Engineer: The target is a DUF1893 domain-containing protein from Eubacterium.

Target sequence: MVENMNKLFEKELLDELNNGDTTLVIRCDEKVIKSNHKGISPLIELNEKNLNLEGACAYDKIVGKAAALLYARLNIKYVYAEVLSKRGMDTLDNYGVEYDYSVFTDEIINRLKTGMCPMEETVLDVKNPEEAYEKLKKKIIEMKNNK

Starting minibinder: MRLYMPRRPGMSEEEFERFLRFLEERLLRGMSPEFREAFEIFFRAAREVKGKDVVVEVRDGEGTTYPPSEAPQ

Folding the sequences together gives this model.
């Protein structure tokens, strides 16, 4: 199963990604959602619509805990991540979301100054996808209002 | 920080290098300086071992390789 999904995504994704713009692809049956926006905003927008994407497969660049919780809230079946963090993997496992990845990271890098995305910081102690959505939406609004 | 990229079954060295360059180009552009440094060290290490399965630990600007037994399941 993983090899078949990798072959399918590899061909179509390489064609789209060689164009340089697409950062997120979600396929649900015949519907395809694409975004070239960076960060977690496309997932927040989908979550705001309260969509149920049960059975969908997603391709994403970087999946940490924040993205994983939002995928769980959307009922996504499978996530392929170019980079998957330890916290992201644990979250996907906890909610029964299937996944594979190109690069794994444990997310432990310079904790003293930088290295943690504000979105990852926002959900660090959050367990519940509904709570994650509300906190992440609030955080994005705060960041847009502050410069 | 530990980074791991599994070598896919049946992937040739040429295919692996092409995939590595693709990821490198996509990932390094937009990373914070600390993340970028770690991934640059990782990608260099991956080329040096020619795509063999290894875990790379990046600490204080240096990379250390470990056997794949320390990779996630």
């Amino acid at each position: 199963m993983v090899e078949n999904m990798n072959k399918l995504f590899e061909k179509e994704l390489l064609d789209e990604l060689n164009n340089g713009d697409t950062t997120l692809v979600i396929r649900c049956d015949e519907k395809v959602i694409k975004s070239n926006h960076k960060g977690i905003s496309p997932l927040i927008e989908l979550n705001e619509k309260n969509l149920n994407l049960e059975g969908a497969c997603a391709y994403d660049k970087i999946v940490g805990k924040a993205a994983a919780l939002l995928y769980a809230r959307l009922n996504i079946k499978y996530v392929y991540a170019e980079v998957l963090s330890k916290r992201g993997m644990d979250t996907l496992d906890n909610y029964g979301v299937e996944y594979d990845y190109s690069v794994f990271t444990d997310e432990i890098i310079n904790r003293l100054k930088t290295g943690m995305c504000p979105m990852e910081e926002t959900v660090l102690d959050v367990k519940n996808p509904e709570e994650a959505y509300e906190k992440l939406k609030k955080k994005i609004i705060e960041m847009k209002n502050n410069k | 920080m530990r980074l791991y990229m599994p070598r896919r079954p049946g992937m040739s060295e040429e295919e692996f290098e092409r995939f590595l360059r693709f990821l490198e180009e996509r990932l390094l552009r937009g990373m914070s300086p600390e993340f970028r440094e770690a991934f640059e060290i990782f990608f260099r290490a991956a080329r040096e071992v020619k795509g063999k399965d290894v875990v790379v630990e990046v600490r204080d600007g240096e990379g250390t390789t470990y056997p794949p037994s320390e990779a996630p399941q």

All structures and binding outcomes here are computed, and none has been measured.

The first candidate is E34T, in the binder's second helix. How does it fare?

Analyst: It underperforms the starting design in silico by a wide margin. Glu34 only grazes target Asn110, yet with the shorter, uncharged threonine no reliable pose emerges. That faint contact doesn't explain the loss, though threonine's poorer fit to helices might contribute. The start remains the working design.

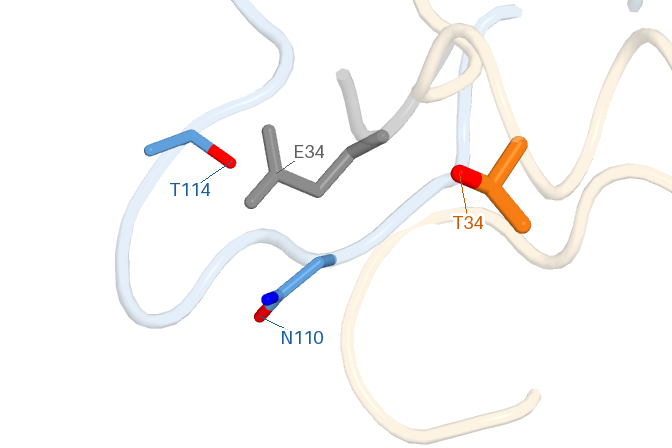
E34T is overlaid on the earlier pose near target Asn110 and Thr114, with the old side chain gray, the new one orange and target residues blue. These views use one predicted model apiece and draw its polar contacts as dashes; the text follows the consensus of the predictions, so the two can differ.

Engineer: What about P6G/R8Q/R26S, in the loop after the first strand and in the first helix?

Analyst: Predicted binding is much weaker, and the binder cannot be placed with confidence. In the working design, Pro6 rests on target Tyr101, while Arg8 bonds to that residue's backbone and forms a salt bridge with target Asp100. Arg26 bridges to target Glu82 and also contacts Leu17, Thr22 and Lys61. Removing both positive charges and a rigid proline plausibly costs several anchors at once.

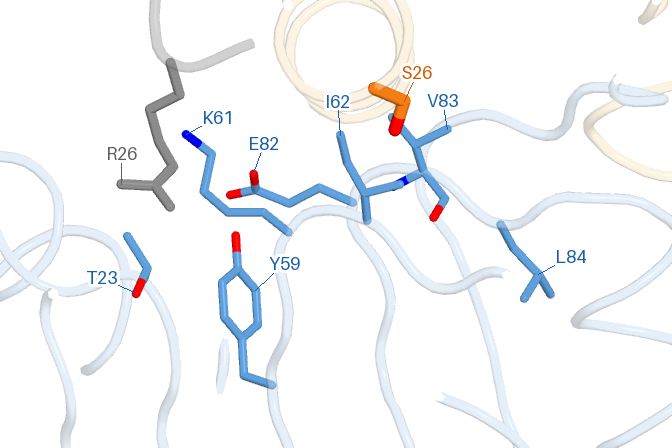
R26S is overlaid on the earlier pose near target Lys61, Ile62 and Glu82.

Engineer: And R2L/R26H/L27G?

Analyst: This is expected to reduce affinity sharply, with no dependable pose. Arg2, in the first strand, hydrogen-bonds to target Thr105 and Asp106 through its backbone, which leucine could in principle also do. Histidine is a poor substitute for Arg26's salt bridge, and glycine removes the side chain that Leu27 sets against target Lys61 and Val83. Their separate costs are unknown.

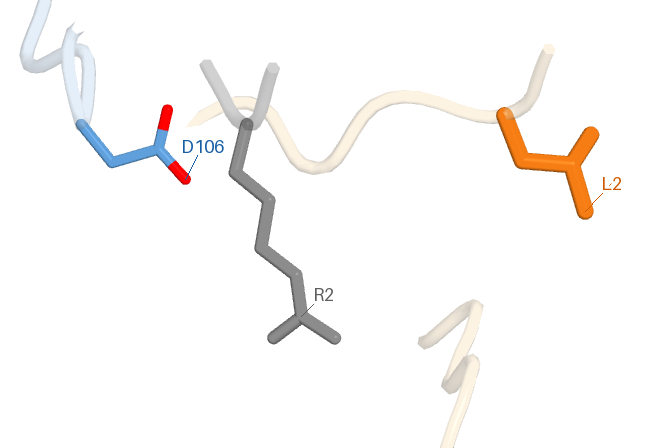
R2L is overlaid on the earlier pose beside target Asp106.

Engineer: How does F19Y/F35W/T65V compare?

Analyst: It outperforms the start in silico and becomes the working design. Tyr19 keeps phenylalanine's packing on target Ser102, reaches Val2, and adds hydrogen bonds to Tyr80 and Ser102. In the second helix, Phe35 touched only target Ile109; the larger Trp35 covers Ile108 too and bonds to the Ile109 backbone. Val65, in the third strand, has no lasting target contact, like the threonine before it. Some packing by binder Arg2, Tyr4 and Phe22 goes. Aromatic rings with polar groups seem to suit these sites, but no edit can be credited alone.

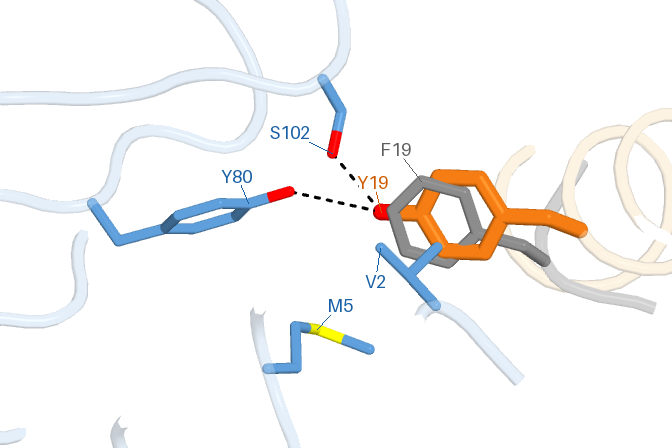
F19Y is shown with target Val2, Met5, Tyr80 and Ser102.

Engineer: What does L3M/M11I/F22L do?

Analyst: Predicted binding is weaker. In the first strand, Leu3 lies against target Thr105, whereas methionine meets Val103 instead. Phe22 in the first helix rests on target Asn18, which the smaller leucine hardly reaches. Loop position 11 has no stable contact either way. Binder Trp35 also loses its hydrogen bond, so several small losses may add up.

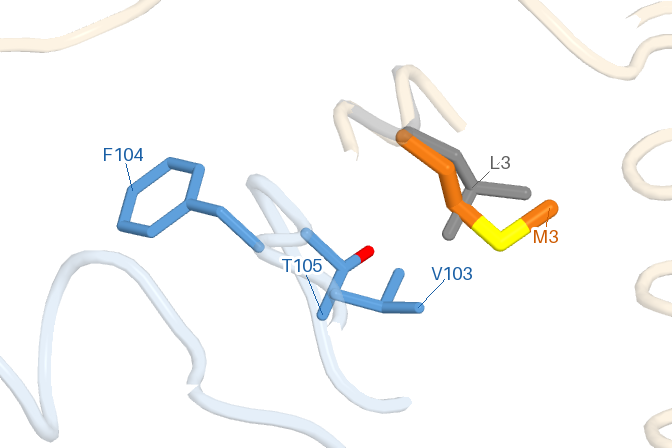
L3M is shown with target Val103, Phe104 and Thr105.

Engineer: Next is Y4D/L23I/E37R.

Analyst: It underperforms badly in silico and yields no trustworthy pose. Tyr4 pairs backbone to backbone with target Phe104, and aspartate is a poor strand former. Leu23 sits against target Glu82 and Ser102, where a branched isoleucine may fit differently. Glu37 forms a salt bridge with target Lys113, which arginine would tend to repel. Any of these could contribute.

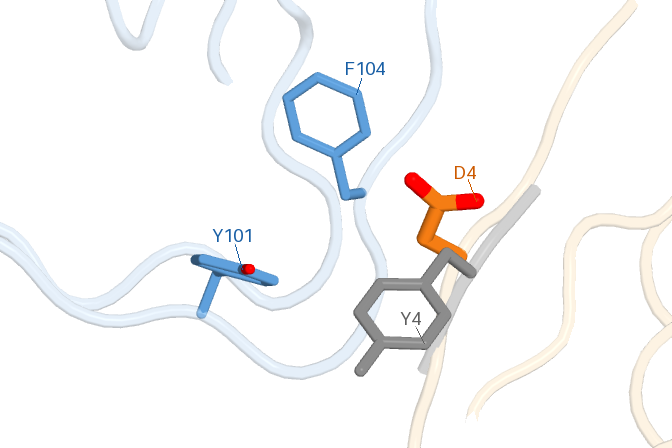
Y4D is overlaid on the earlier pose near target Tyr101 and Phe104.

Engineer: What happens with M5L/Y19E?

Analyst: The pair is expected to reduce affinity. Binder loop residue 5 trades target Val103 for Ser102. Glu19 holds none of tyrosine's contacts with target Val2, Tyr80 and Ser102, and binder Trp35 lets go of Ile109. The missing ring is a likely cause, though it isn't tested alone.

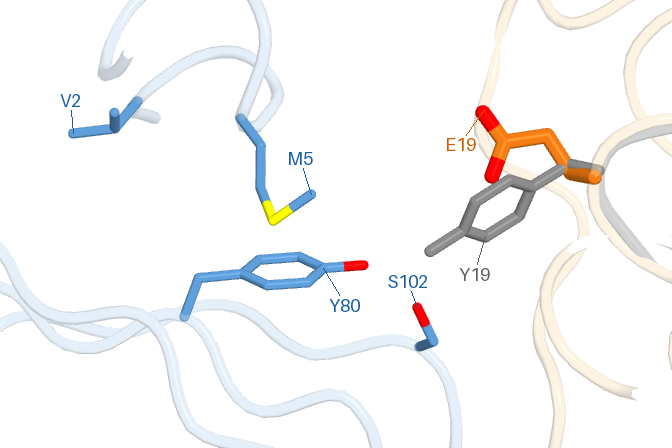
Y19E is shown with target Val2, Met5, Tyr80 and Ser102.

Engineer: And R2H/L3T, both in the first strand?

Analyst: Predicted binding is far weaker, and the pose is uncertain. Arg2 makes backbone bonds to target Thr105 and Asp106, and Leu3 leans on Thr105. Threonine offers less nonpolar surface, and histidine largely gives up a positive charge near an acidic residue. Side chains seem to matter even where the bonds come from the backbone.

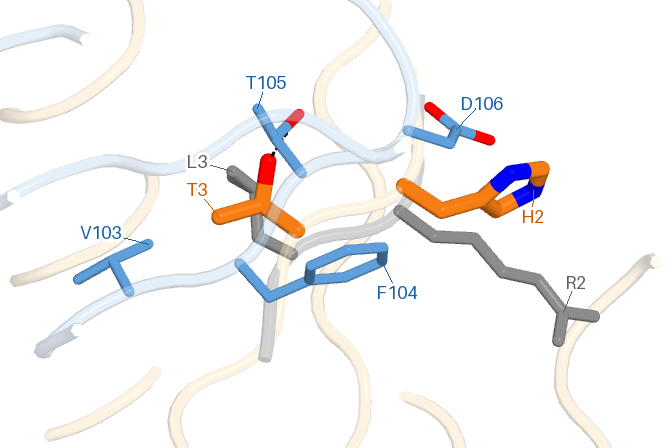
R2H/L3T is shown with target Val103, Phe104, Thr105 and Asp106.

Engineer: What about V49A, in the second helix?

Analyst: It is expected to enhance affinity, and it carries forward into the working design. Neither valine nor alanine has a steady target contact. Elsewhere, binder Met5 gains target Ser102, while Leu3 leaves Thr105 and Glu37 loses its bridge to Lys113. These shifts don't explain the gain; alanine's preference for helices may help the binder's own fold.

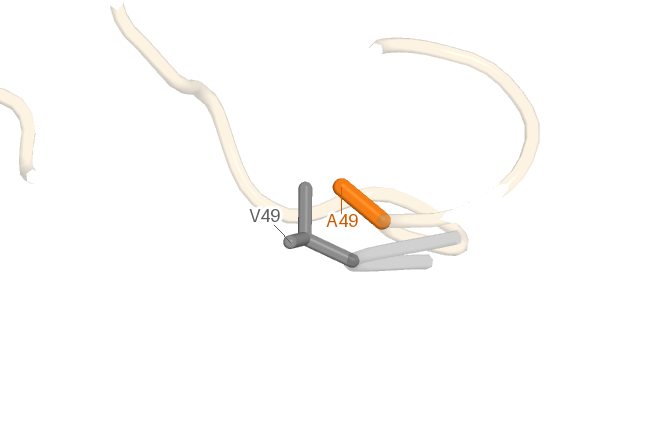
V49A is shown, with no target residue close enough to draw.

Engineer: How does R26E/L27K, in the first helix, fare?

Analyst: It underperforms heavily in silico, and the binder shifts position. Arg26 has a salt bridge to target Glu82 and hydrogen bonds to Leu17, Thr22 and Lys61; glutamate merely brushes Asn18. Lys27 keeps leucine's contact with target Glu82 but loses Val83. Binder Tyr19 also drops its bond to target Tyr80. Placing a negative charge near Glu82 probably hurts, and the neighbouring lysine doesn't make up for it.

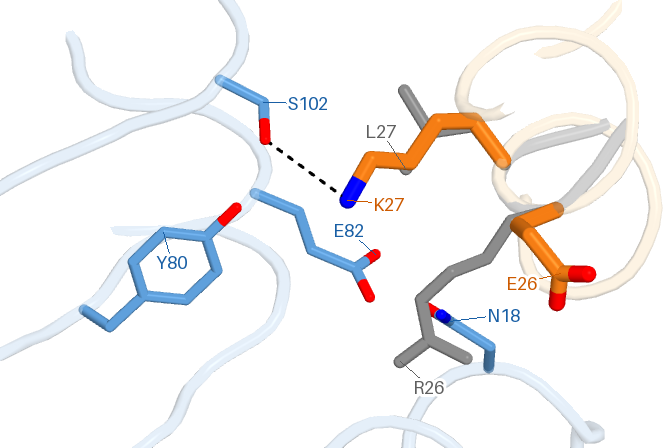
R26E/L27K is shown near target Asn18, Tyr80, Glu82 and Ser102, with the old binder overlaid on the new pose.

Engineer: What comes of M5A/F16Y?

Analyst: Predicted binding is stronger, so this becomes the working design. Binder Met5 packs against target Ser102 and Val103, which alanine only skims. Position 16 has no persistent contact with either ring. Elsewhere, binder Leu3 regains target Thr105, Met31 meets Ile62 and Glu34 meets Ile109, while Tyr19's bond to Tyr80 and some first-helix packing disappear. The binder may settle differently, but the edited residues' own contacts don't account for the gain.

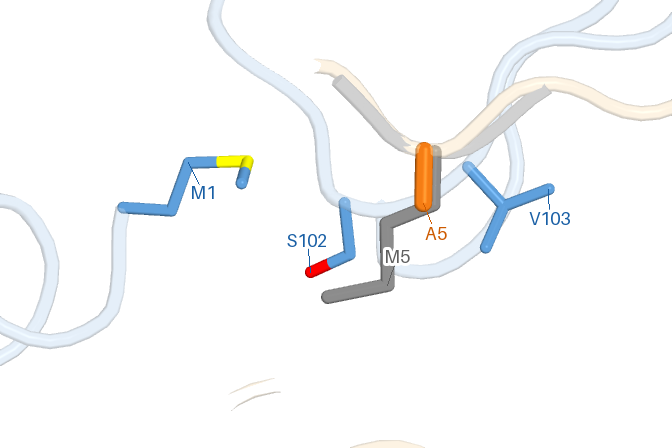
M5A is shown with target Met1, Ser102 and Val103.

Engineer: And R2V/Y19R/W35R?

Analyst: A large drop in affinity is expected, and no convincing pose forms. Trp35 now lies against target Ile62, Val83, Ile108 and Ile109, a hydrophobic patch ill suited to charged arginine. Tyr19's ring, which touches target Met1 and bonds to Ser102, goes too, and valine replaces Arg2 beside target Thr105 and Asp106. The damage can't be divided among them.

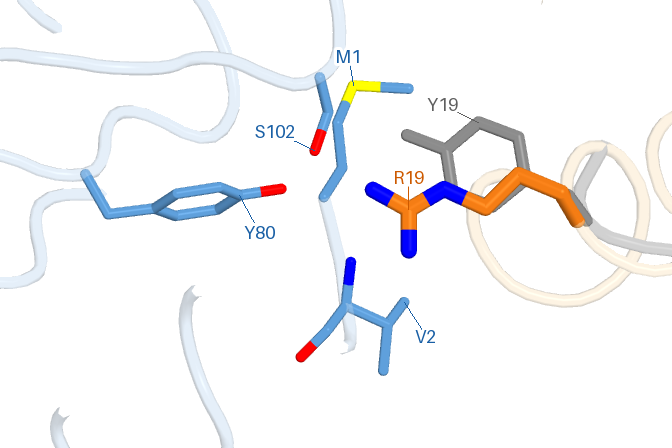
Y19R is overlaid on the earlier pose near target Met1, Val2, Tyr80 and Ser102.

Engineer: What does L27I do?

Analyst: Predicted binding is about the same, so the working design keeps leucine. Both side chains rest on target Glu82. Binder Arg29 picks up target Asn19 as Glu34 leaves Ile109. This site appears to accept either shape of similarly sized nonpolar side chain.

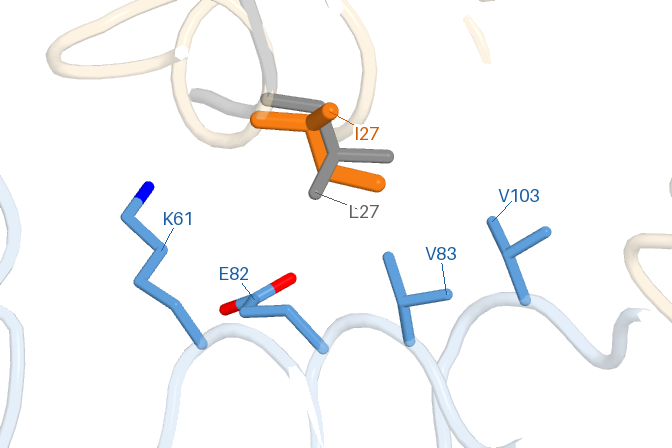
L27I is shown with target Lys61, Glu82, Val83 and Val103.

Engineer: How about R26N/W35I?

Analyst: It underperforms in silico. Asn26 only grazes target Asn18 and Lys61, without arginine's salt bridge to Glu82 or backbone bond to Lys61. Ile35 makes no sustained contact with the patch tryptophan covers, and binder Met31 and Glu34 lose nearby packing. Being hydrophobic seems insufficient at position 35 without the reach, though the two edits are confounded.

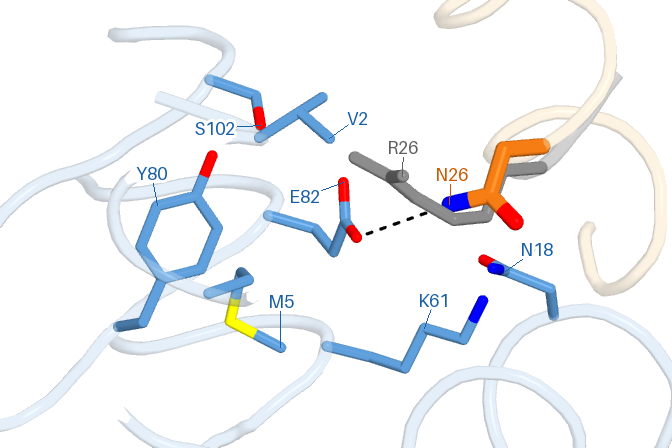
R26N is shown with target residues including Asn18, Lys61 and Glu82.

Engineer: And R8N?

Analyst: Predicted binding is weaker. From its loop, Arg8 touches target Met1, forms a salt bridge with Asp100 and bonds to the Tyr101 backbone. Asparagine keeps only a faint touch on target Met1. As the sole edit, it suggests that arginine's length and charge matter here.

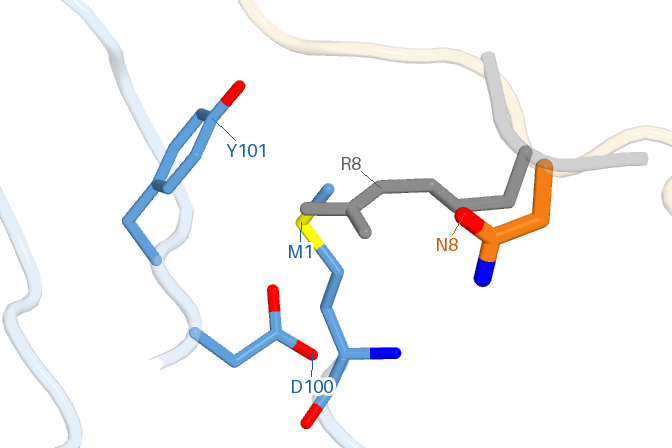
R8N is shown with target Met1, Asp100 and Tyr101.

Engineer: What about P6I/L23D/F39L?

Analyst: It is expected to reduce affinity substantially. Ile6 loses proline's contact with target Tyr101. Asp23 keeps leucine's packing on target Ser102 and adds a hydrogen bond to it, but brings a negative charge near Glu82. In the second helix, Phe39 touches target Val83, while leucine meets Val103 instead. Binder Trp35 and Glu34 also lose target Ile109. The new bond, and extra packing by binder Tyr4 and Phe42, apparently cannot offset all this.

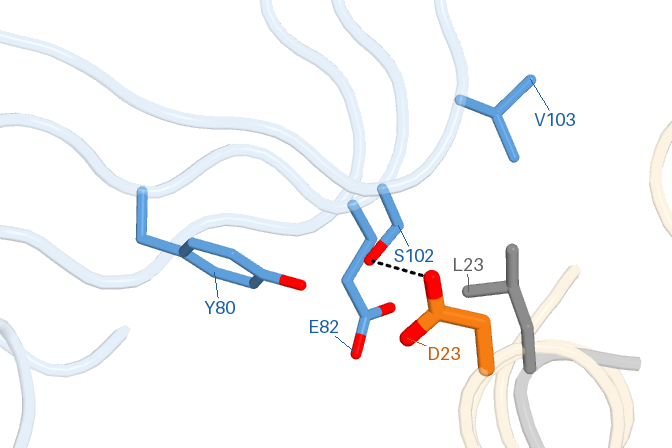
L23D is shown with target Tyr80, Glu82, Ser102 and Val103.

Engineer: How does P72R, in the binder's tail, compare?

Analyst: It performs about equally in silico and isn't kept. Pro72 lies against target Phe104, Thr105 and Asp106; arginine retains Phe104 and reaches Met89 instead of the others. One set of contacts seems to stand in for another.

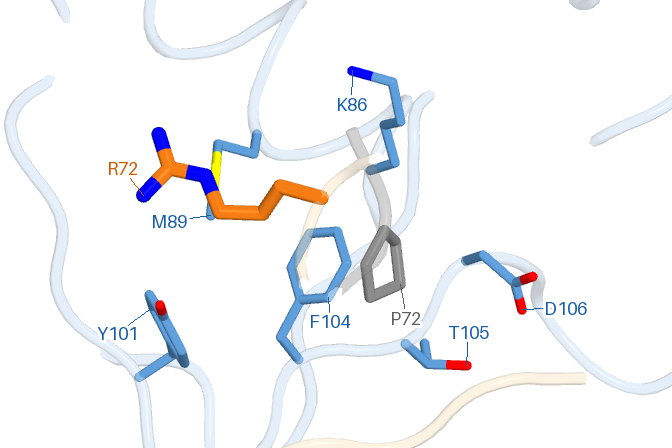
P72R is shown with target residues including Met89, Phe104, Thr105 and Asp106.

Engineer: And M1I/M31E/P72S?

Analyst: Predicted binding is much weaker. Binder Met1 touches target Glu107 and Ile109, but isoleucine keeps only Ile109. Loop residue Met31 packs against target Ile62, whereas glutamate just skims Lys38. Ser72 holds none of proline's contacts. Packing thins at three sites, which probably explains the loss collectively.

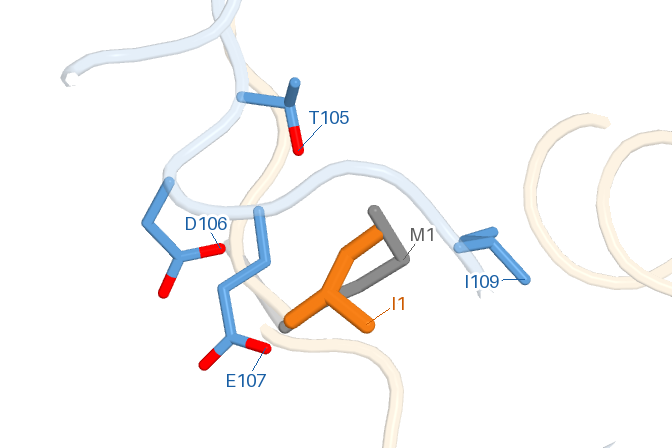
M1I is shown with target Thr105, Asp106, Glu107 and Ile109.

Engineer: Which design is best overall?

Analyst: The one carrying M5A/F16Y/F19Y/F35W/V49A/T65V. Its predicted binding is far stronger than the start's, and its interface is modelled with confidence.

Final sequence: MRLYAPRRPGMSEEEYERYLRFLEERLLRGMSPEWREAFEIFFRAAREAKGKDVVVEVRDGEGTVYPPSEAPQ

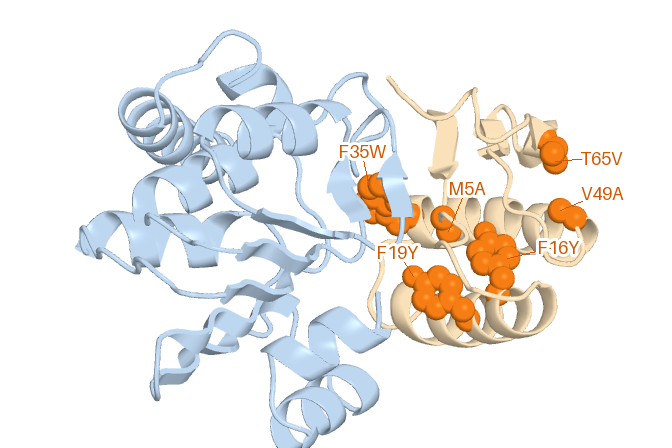
The final complex has the target in pale blue, the binder in pale orange and the changed side chains as orange spheres.

Engineer: What does this target want from a binder?

Analyst: The predictions favor a first strand whose backbone pairs with target Phe104 through Asp106, flanked by nonpolar packing from binder Met1, Leu3 and Pro6. They favor long, positive side chains at binder positions 8 and 26, facing target Asp100 and Glu82. Tyr19 suits target Ser102, while a large aromatic at 35, supported by Met31 and Phe39, covers the patch of target Ile62, Val83, Ile108 and Ile109. Position 27 accepts leucine or isoleucine, position 72 proline or arginine, and position 49 does better with alanine than valine.

The predictions argue against shortening those arginines, placing acids near target Glu82, replacing the rings at 19 and 35 with charged or smaller side chains, and putting threonine at 34. Much of this rests on combined edits; only positions 8, 27, 34, 49 and 72 are tested singly.